Side-chain changes in a nanobody modelled against a Treponema Hpt domain-containing protein

The target is an Hpt domain-containing protein from Treponema sp.

Target sequence: MTISDAIQKLMPKPEETLERFSGNQEFLEMFVRKFPEDETIPAVREACQGDDWQKILAAVHTLKGTSGNFGFEALFNACSTVVTAIRAQDYDGARANIPNVLSELDTVCNILAQVE

Starting nanobody, numbered sequentially like the target: QVQLQESGGGLVQAGGSLRLSCAASGRTFSIFYMGWFRQAPGTEREFVAAILWASGSTYYADSVKGRFTISIDKAKNTVYLQMNSLKPEDTAVYYCAAMGDDYRGTSRIYWGQGTQVTVSS

Co-folded model of the target and the binder:
Amino acid sequence: MTISDAIQKLMPKPEETLERFSGNQEFLEMFVRKFPEDETIPAVREACQGDDWQKILAAVHTLKGTSGNFGFEALFNACSTVVTAIRAQDYDGARANIPNVLSELDTVCNILAQVE
Amino acid sequence: QVQLQESGGGLVQAGGSLRLSCAASGRTFSIFYMGWFRQAPGTEREFVAAILWASGSTYYADSVKGRFTISIDKAKNTVYLQMNSLKPEDTAVYYCAAMGDDYRGTSRIYWGQGTQVTVSS
């Protein structure tokens, strides 16, 4: 698929994201193509396998920020749910929602892997 | 308010080198990327180089690949652009850009005032 097709699948409001990238479409596309290579991704996967909640919070909070800047709203919302639960010391709720973070992260990475 | 301060511009002969610096300052500023854009008279501002703050991943315009190197100092909230093998066509005002969350949590792009780079033949 084209990068434009992937952006439409991943970003409900692509015009808002474009403004954050100086209105420059090629610049935005360059960053989007490299998202699956971001070290945040393996950091989240590693942290979420353990039970160090400060490590999980740090990793998922970083992914939340990155997904928000790209406008990956589904991934952003999944991250927000886990971050909120950890901050409320609801560790059972956080653990229950980690699979949704990983699933949404996989969705973004799989779609971007299909970009030519 | 977030402020970007460029330095390091100047006049240099073709084949020469310059190093640009840009420091970001201001309360509660979380950087997503920093980068450099340039604008010659009568042209649109064009992308030069950028670096993701968290990962250090770098991006370059084709016209500068192999000649320019972007790097960061996270402790100083500073981005650098090492410009080698300069050509007259590199002559432009170079603008620092930073994108990140301001003190209110709103994602915004910030621009510096620009620094002139002039490459004489």

All structures and binding effects described here are computed, and none of the nanobodies was made or tested.

1. The first variant combines Y33R in CDR1 with S55H in CDR2 and is predicted to weaken binding. In the starting nanobody, Tyr33 hydrogen-bonds to the backbone of target Arg20 and lies against target Phe21, Phe27 and Phe31, whereas Ser55 only grazes the target. The variant has no reliable pose. A positive charge probably suits these aromatic surroundings poorly, although the two changes cannot be separated.

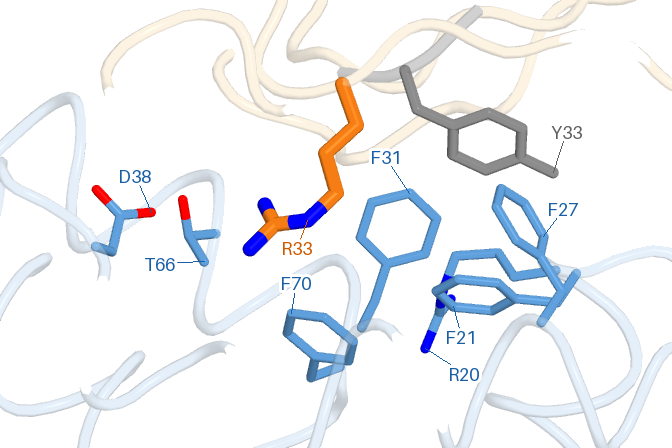
Y33R near target Arg20, Phe21, Phe27 and Phe31, with the old side chain in gray, the new one in orange and target residues in blue. Only one of the repeated predictions is pictured each time, with dashes for its possible hydrogen bonds; the text follows the consensus of the predictions, so the two can differ.

2. F32I in CDR1 with I109L in CDR3 is predicted to be deleterious. Nanobody Phe32 rests on target Phe21, Thr66, Asn69 and Phe70, and Ile109 on target Ser22. Both replacements remain hydrophobic, yet the complex cannot be modelled with confidence. Branched isoleucine may be unable to reproduce the broad, flat face of the ring.

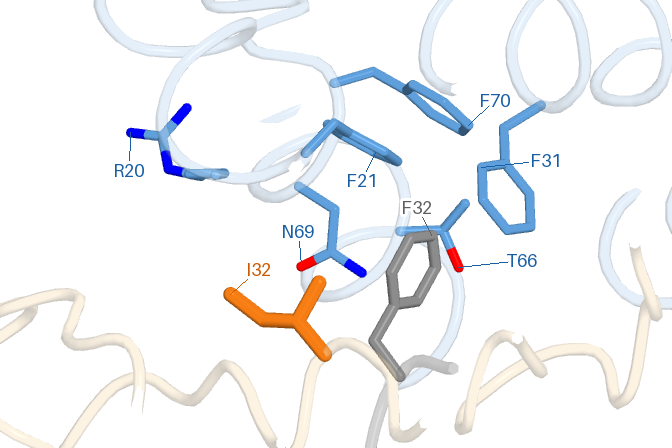
F32I beside target Phe21, Thr66, Asn69 and Phe70.

3. With F32Q, A50F in CDR2 and I109N, the nanobody is predicted to bind more weakly. No dependable pose emerges. Polar amides replace hydrophobic side chains at positions 32 and 109, while a large ring replaces the methyl group with which Ala50 meets target Phe27 and Phe31. Either lost packing or crowding could be responsible.

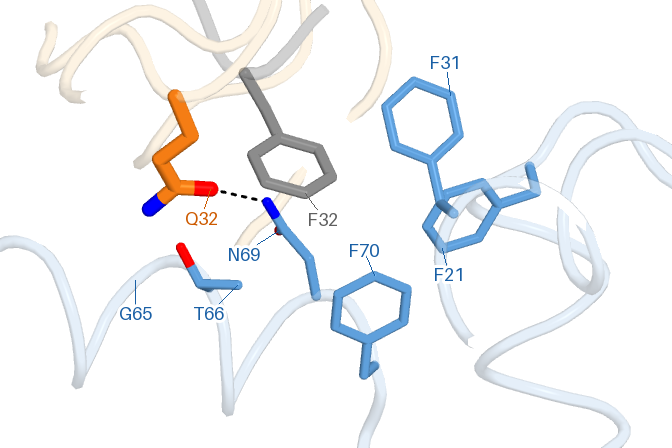
F32Q with target Phe21, Thr66, Asn69 and Phe70.

4. The modelled interface deteriorates when F32Y and Y33M are combined with Y59L in CDR2. Nanobody Tyr59 originally lies along target Met30, Phe31 and Lys34, but the placement of the variant is too uncertain to assign new contacts. Methionine lacks the ring and hydroxyl of Tyr33, and tyrosine brings a polar group to the partly aromatic site of Phe32, so either CDR1 change might be costly.

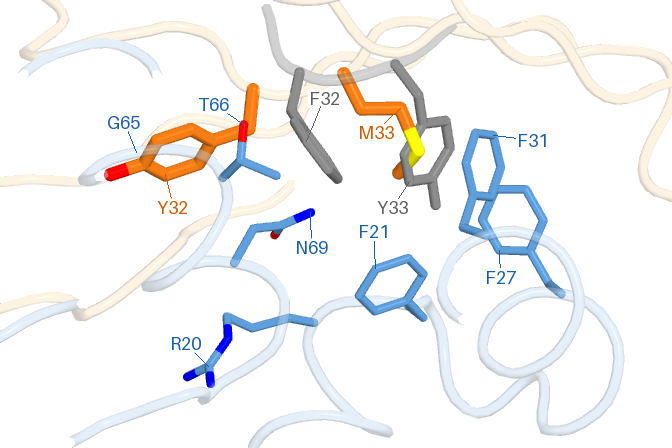
Y33M and F32Y among target Arg20, Phe21, Phe27, Phe31 and Asn69.

5. Y59L, now with Y103P and S107H in CDR3, is predicted to strengthen binding greatly. Nanobody Ser107 touched only target Arg20. His107 also reaches target Gly65, Gly68 and Asn69, hydrogen-bonding to the backbone and side chain of Asn69. Leu59 keeps the partners of the tyrosine, and position 103 makes no lasting contact before or after. Elsewhere, nanobody Ser57 gains a hydrogen bond to target Lys34. The longer reach and polar ring of histidine offer a plausible explanation, but no change is isolated. All three are carried forward in the working design.

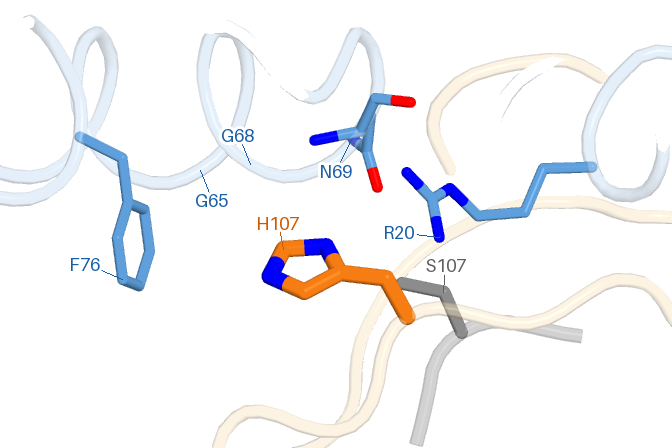
S107H beside target Arg20, Gly65, Gly68 and Asn69.

6. The pair L59W and R108P, the latter in CDR3, is predicted to be strongly deleterious. Nanobody Leu59 fits against target Met30, Phe31 and Lys34, Arg108 merely brushes target Arg20, and the variant loses a well-defined pose. Tryptophan may be too bulky for this helical surface, or proline may distort the loop next to His107.

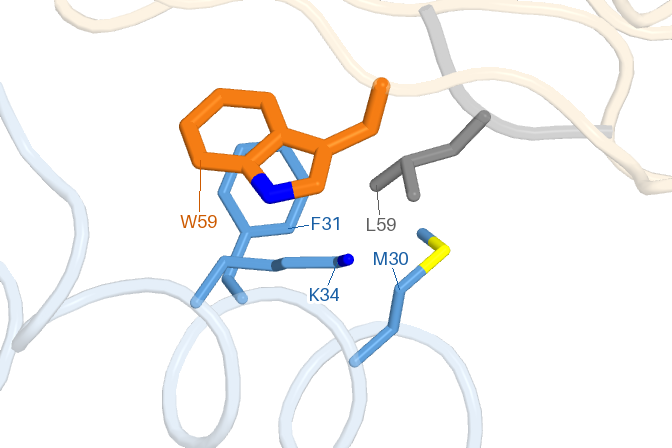
L59W facing target Met30, Phe31 and Lys34.

7. F29S alone, in CDR1, is predicted to weaken binding severely. Nanobody Phe29 has no persistent contact with the target, so the contacts do not explain why the pose becomes unreliable. A phenylalanine here often anchors CDR1 to the nanobody core, and its loss could unsettle the loop that presents Phe32 and Tyr33.

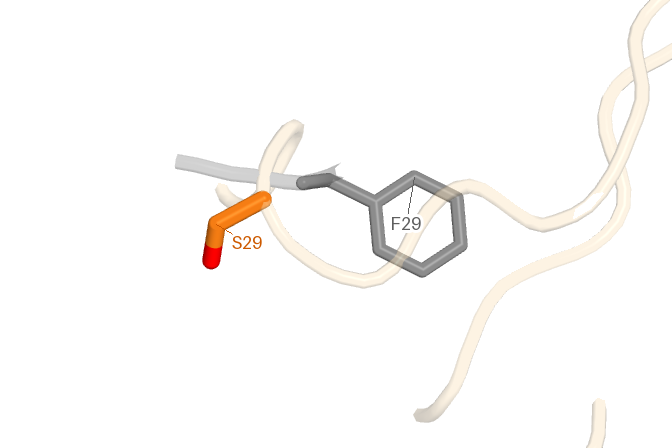
F29S, with no target residue close enough to be drawn.

8. With the single change L59V, the nanobody is predicted to bind more tightly. Val59 retains target Met30, Phe31 and Lys34 and adds Phe27. Nanobody Ser55 now hydrogen-bonds to target Asp38, the backbone of Thr58 does so to target Lys34, and Ala50 regains a contact with target Phe31. In exchange, nanobody Phe32 and Tyr33 lose touch with that ring. The shorter side chain may let CDR2 settle more snugly on the target. Val59 joins the working design.

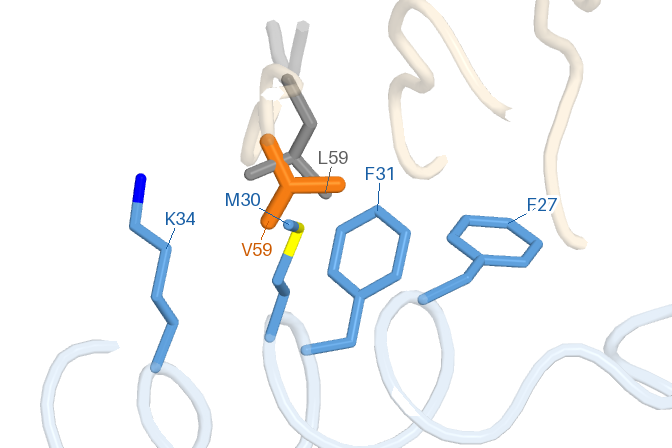
L59V against target Phe27, Met30, Phe31 and Lys34.

9. Y33R together with L52Q in CDR2 is predicted to bind far more weakly. In the working design, Tyr33 still engages target Arg20, Phe21 and Phe27, and Leu52 leans on target Phe31. The variant yields no trustworthy complex. Both changes put strongly polar groups against the target's phenylalanines, where shedding their water would probably be poorly compensated.

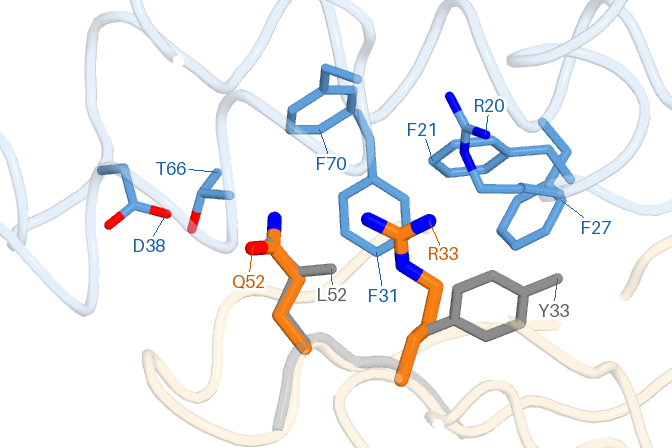
Y33R and L52Q, laid onto the earlier design's pose, near target Arg20, Phe21, Phe27 and Phe31.

10. Under Y33F with the CDR2 changes S55D and S57G, the modelled interface deteriorates sharply. The new contacts cannot be established. Phenylalanine keeps the ring of nanobody Tyr33 but lacks the hydroxyl needed to bond to the backbone of target Arg20. Aspartate replaces the serine that bonds to target Asp38, inviting charge repulsion, and glycine may loosen the loop. Any of these could contribute.

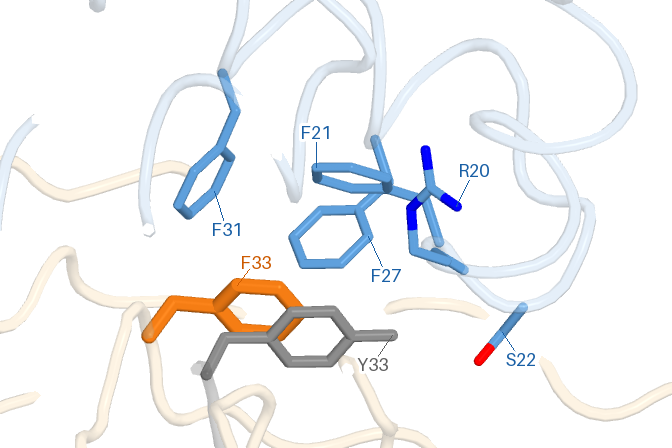
Y33F near target Arg20, Phe21, Phe27 and Phe31.

11. L52M by itself is predicted to weaken binding substantially. Nanobody Met52 keeps the contact that leucine makes with target Phe31 and even extends to target Phe70, so the contacts do not account for the result. The more flexible methionine may be costlier to hold in place. An added contact evidently need not improve a design.

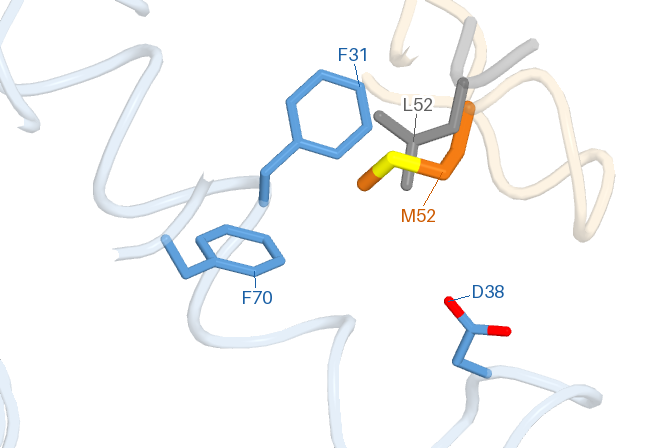
L52M with target Phe31, Asp38 and Phe70.

12. The combination F32T, H107Q and I109W is predicted to be highly deleterious. Nanobody Thr32 retains target Asn69 but gives up Phe21, Thr66 and Phe70. His107, which by now hydrogen-bonds to target Arg20 in place of Asn69, becomes a glutamine that touches Arg20 without that bond. Trp109 keeps target Ser22 but loses the contact of Ile109 with Arg20. The backbone bond from nanobody Thr58 to target Lys34 also disappears. Contacts thin at every changed site, so the loss cannot be assigned to one.

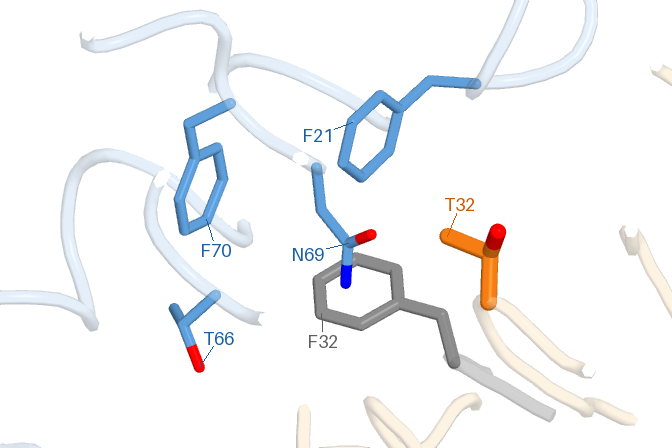
F32T beside target Phe21, Thr66, Asn69 and Phe70.

13. The adjacent CDR2 changes T58D and V59N are predicted to be beneficial. Nanobody Asp58 preserves the backbone hydrogen bond to target Lys34 and adds a salt bridge with it. Asn59 gives up target Phe27 and Lys34 but stays against Met30 and Phe31, and hydrogen-bonds to the Met30 backbone. Nanobody Leu52 also reaches target Phe70. This edge of the site appears to welcome compact polar groups that have partners, although the share of each change is unknown. Both enter the working design.

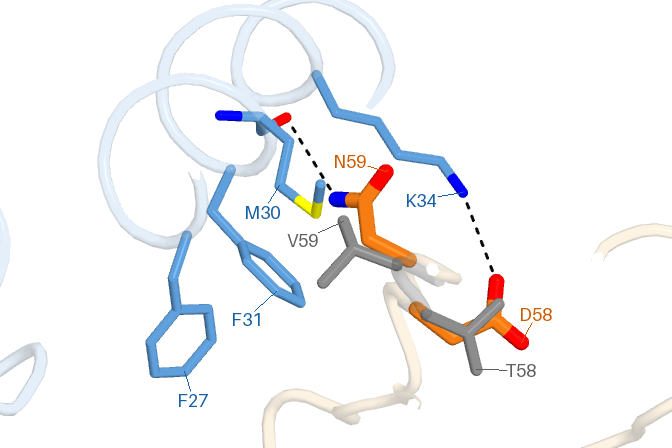
V59N and T58D alongside target Phe27, Met30, Phe31 and Lys34.

14. A variant carrying F32L, I51A in CDR2 and D58Y is predicted to bind much more weakly. Its pose is unresolved. Leucine removes the ring that meets target Phe21 and Phe70, and tyrosine cannot form the salt bridge with target Lys34. Nanobody Ile51 has only marginal contact with target Phe31, but shortening it might deprive CDR2 of internal support.

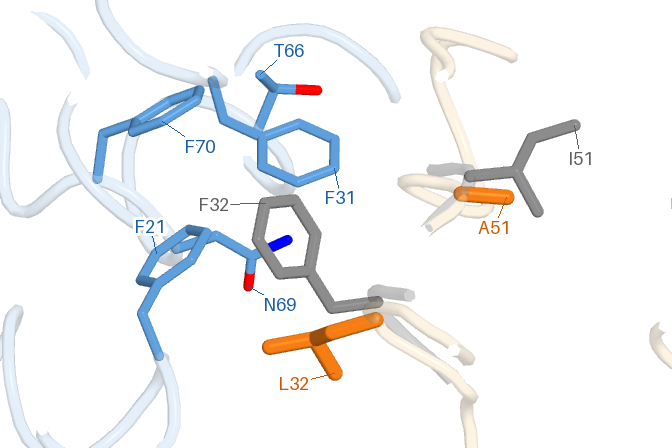
F32L and I51A near target Phe21, Phe31, Thr66, Asn69 and Phe70.

15. Y33L alone is predicted to weaken binding greatly. Nanobody Leu33 touches target Phe27 and Phe31 but loses Phe21 and the hydrogen bond to the Arg20 backbone. Hydrogen bonds from nanobody Asn59 to target Met30 and from His107 to target Arg20 also vanish, despite some new packing by Asn59 and Met99. Hydrophobic character therefore seems insufficient at position 33, where tyrosine may help align the wider interface.

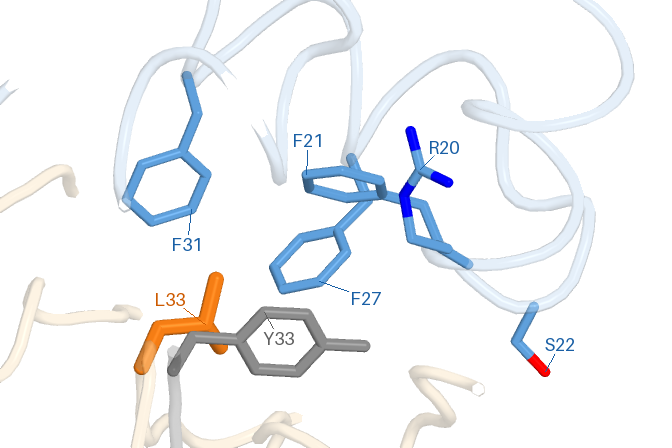
Y33L among target Arg20, Phe21, Phe27 and Phe31.

16. The single change Y33E is predicted to be severely deleterious. No credible pose remains. Although target Arg20 is positively charged, nanobody Tyr33 bonds to its backbone and otherwise meets phenylalanines. Glutamate offers neither a ring nor a hydroxyl donor, and would probably bury a charge without a partner.

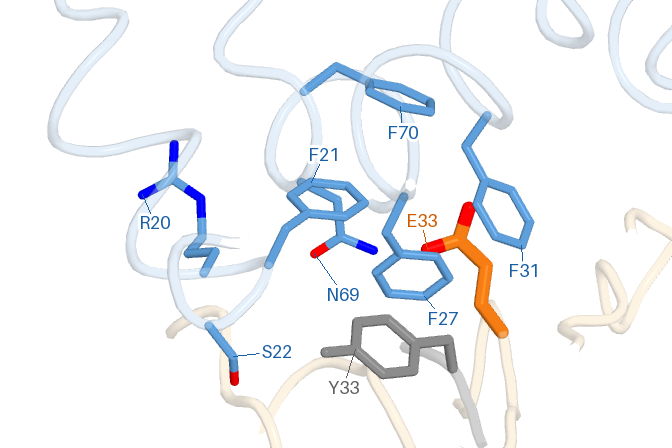
Y33E near target Arg20, Phe21, Phe27 and Phe31.

17. With Y33F and N59Y, the modelled interface deteriorates markedly. The nanobody can no longer be placed confidently. The changes remove the groups that hydrogen-bond to the target backbone at Arg20 and Met30. Tyr59 was compatible with a defined pose in the starting design, which casts suspicion on the missing hydroxyl at position 33, but Y33F is never examined alone.

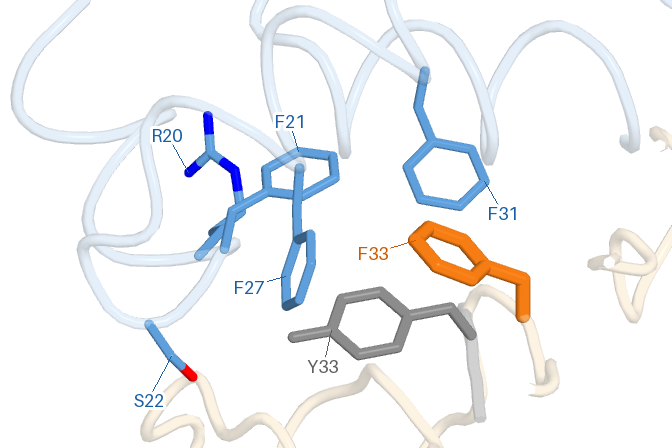
Y33F with target Arg20, Phe21, Ser22, Phe27 and Phe31.

The best design overall is variant 13, which differs from the start by T58D, Y59N, Y103P and S107H. It is predicted to bind far more tightly than the starting nanobody, and its interface is modelled with confidence.

Final nanobody: QVQLQESGGGLVQAGGSLRLSCAASGRTFSIFYMGWFRQAPGTEREFVAAILWASGSDNYADSVKGRFTISIDKAKNTVYLQMNSLKPEDTAVYYCAAMGDDPRGTHRIYWGQGTQVTVSS

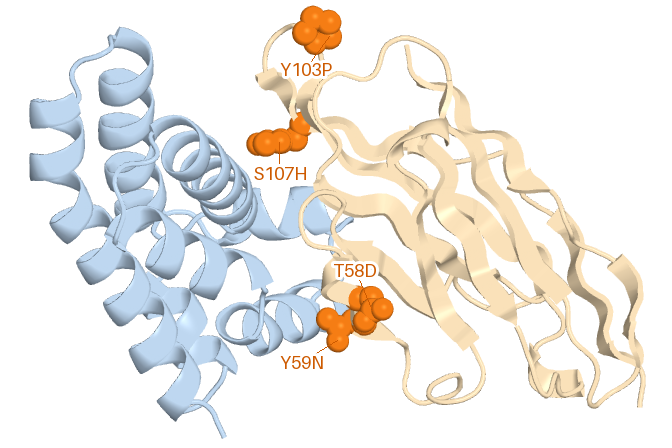
The whole final complex, with the target in pale blue, the nanobody in pale orange and the side chains that differ from the start as orange spheres.

Against this target, the predictions favor a hydrophobic center that covers target Phe21, Phe27, Phe31 and Phe70. Nanobody Tyr33 supplies both a ring and a hydrogen bond to the target Arg20 backbone, and every variant replacing it fares worse. The same holds for Phe32, although it is only changed alongside other residues. Leucine is preferred to methionine at nanobody position 52, with Ala50 and the framework residues Phe37 and Phe47 completing the packing.

Around that center, the predictions favor well-matched polar groups on the nanobody: Ser55 for target Asp38, Asp58 for target Lys34, and His107 for target Arg20, which Met99 and Ile109 also touch. Position 59 does best with a compact side chain, either valine or, together with Asp58, asparagine. Pro103 is retained without evidence of a benefit of its own. The models argue against charged or purely aliphatic residues at position 33, loss of the Phe32 ring, a return to bulky aromatics at position 59, and replacing Phe29 with a small polar residue, even though it makes no steady contact with the target.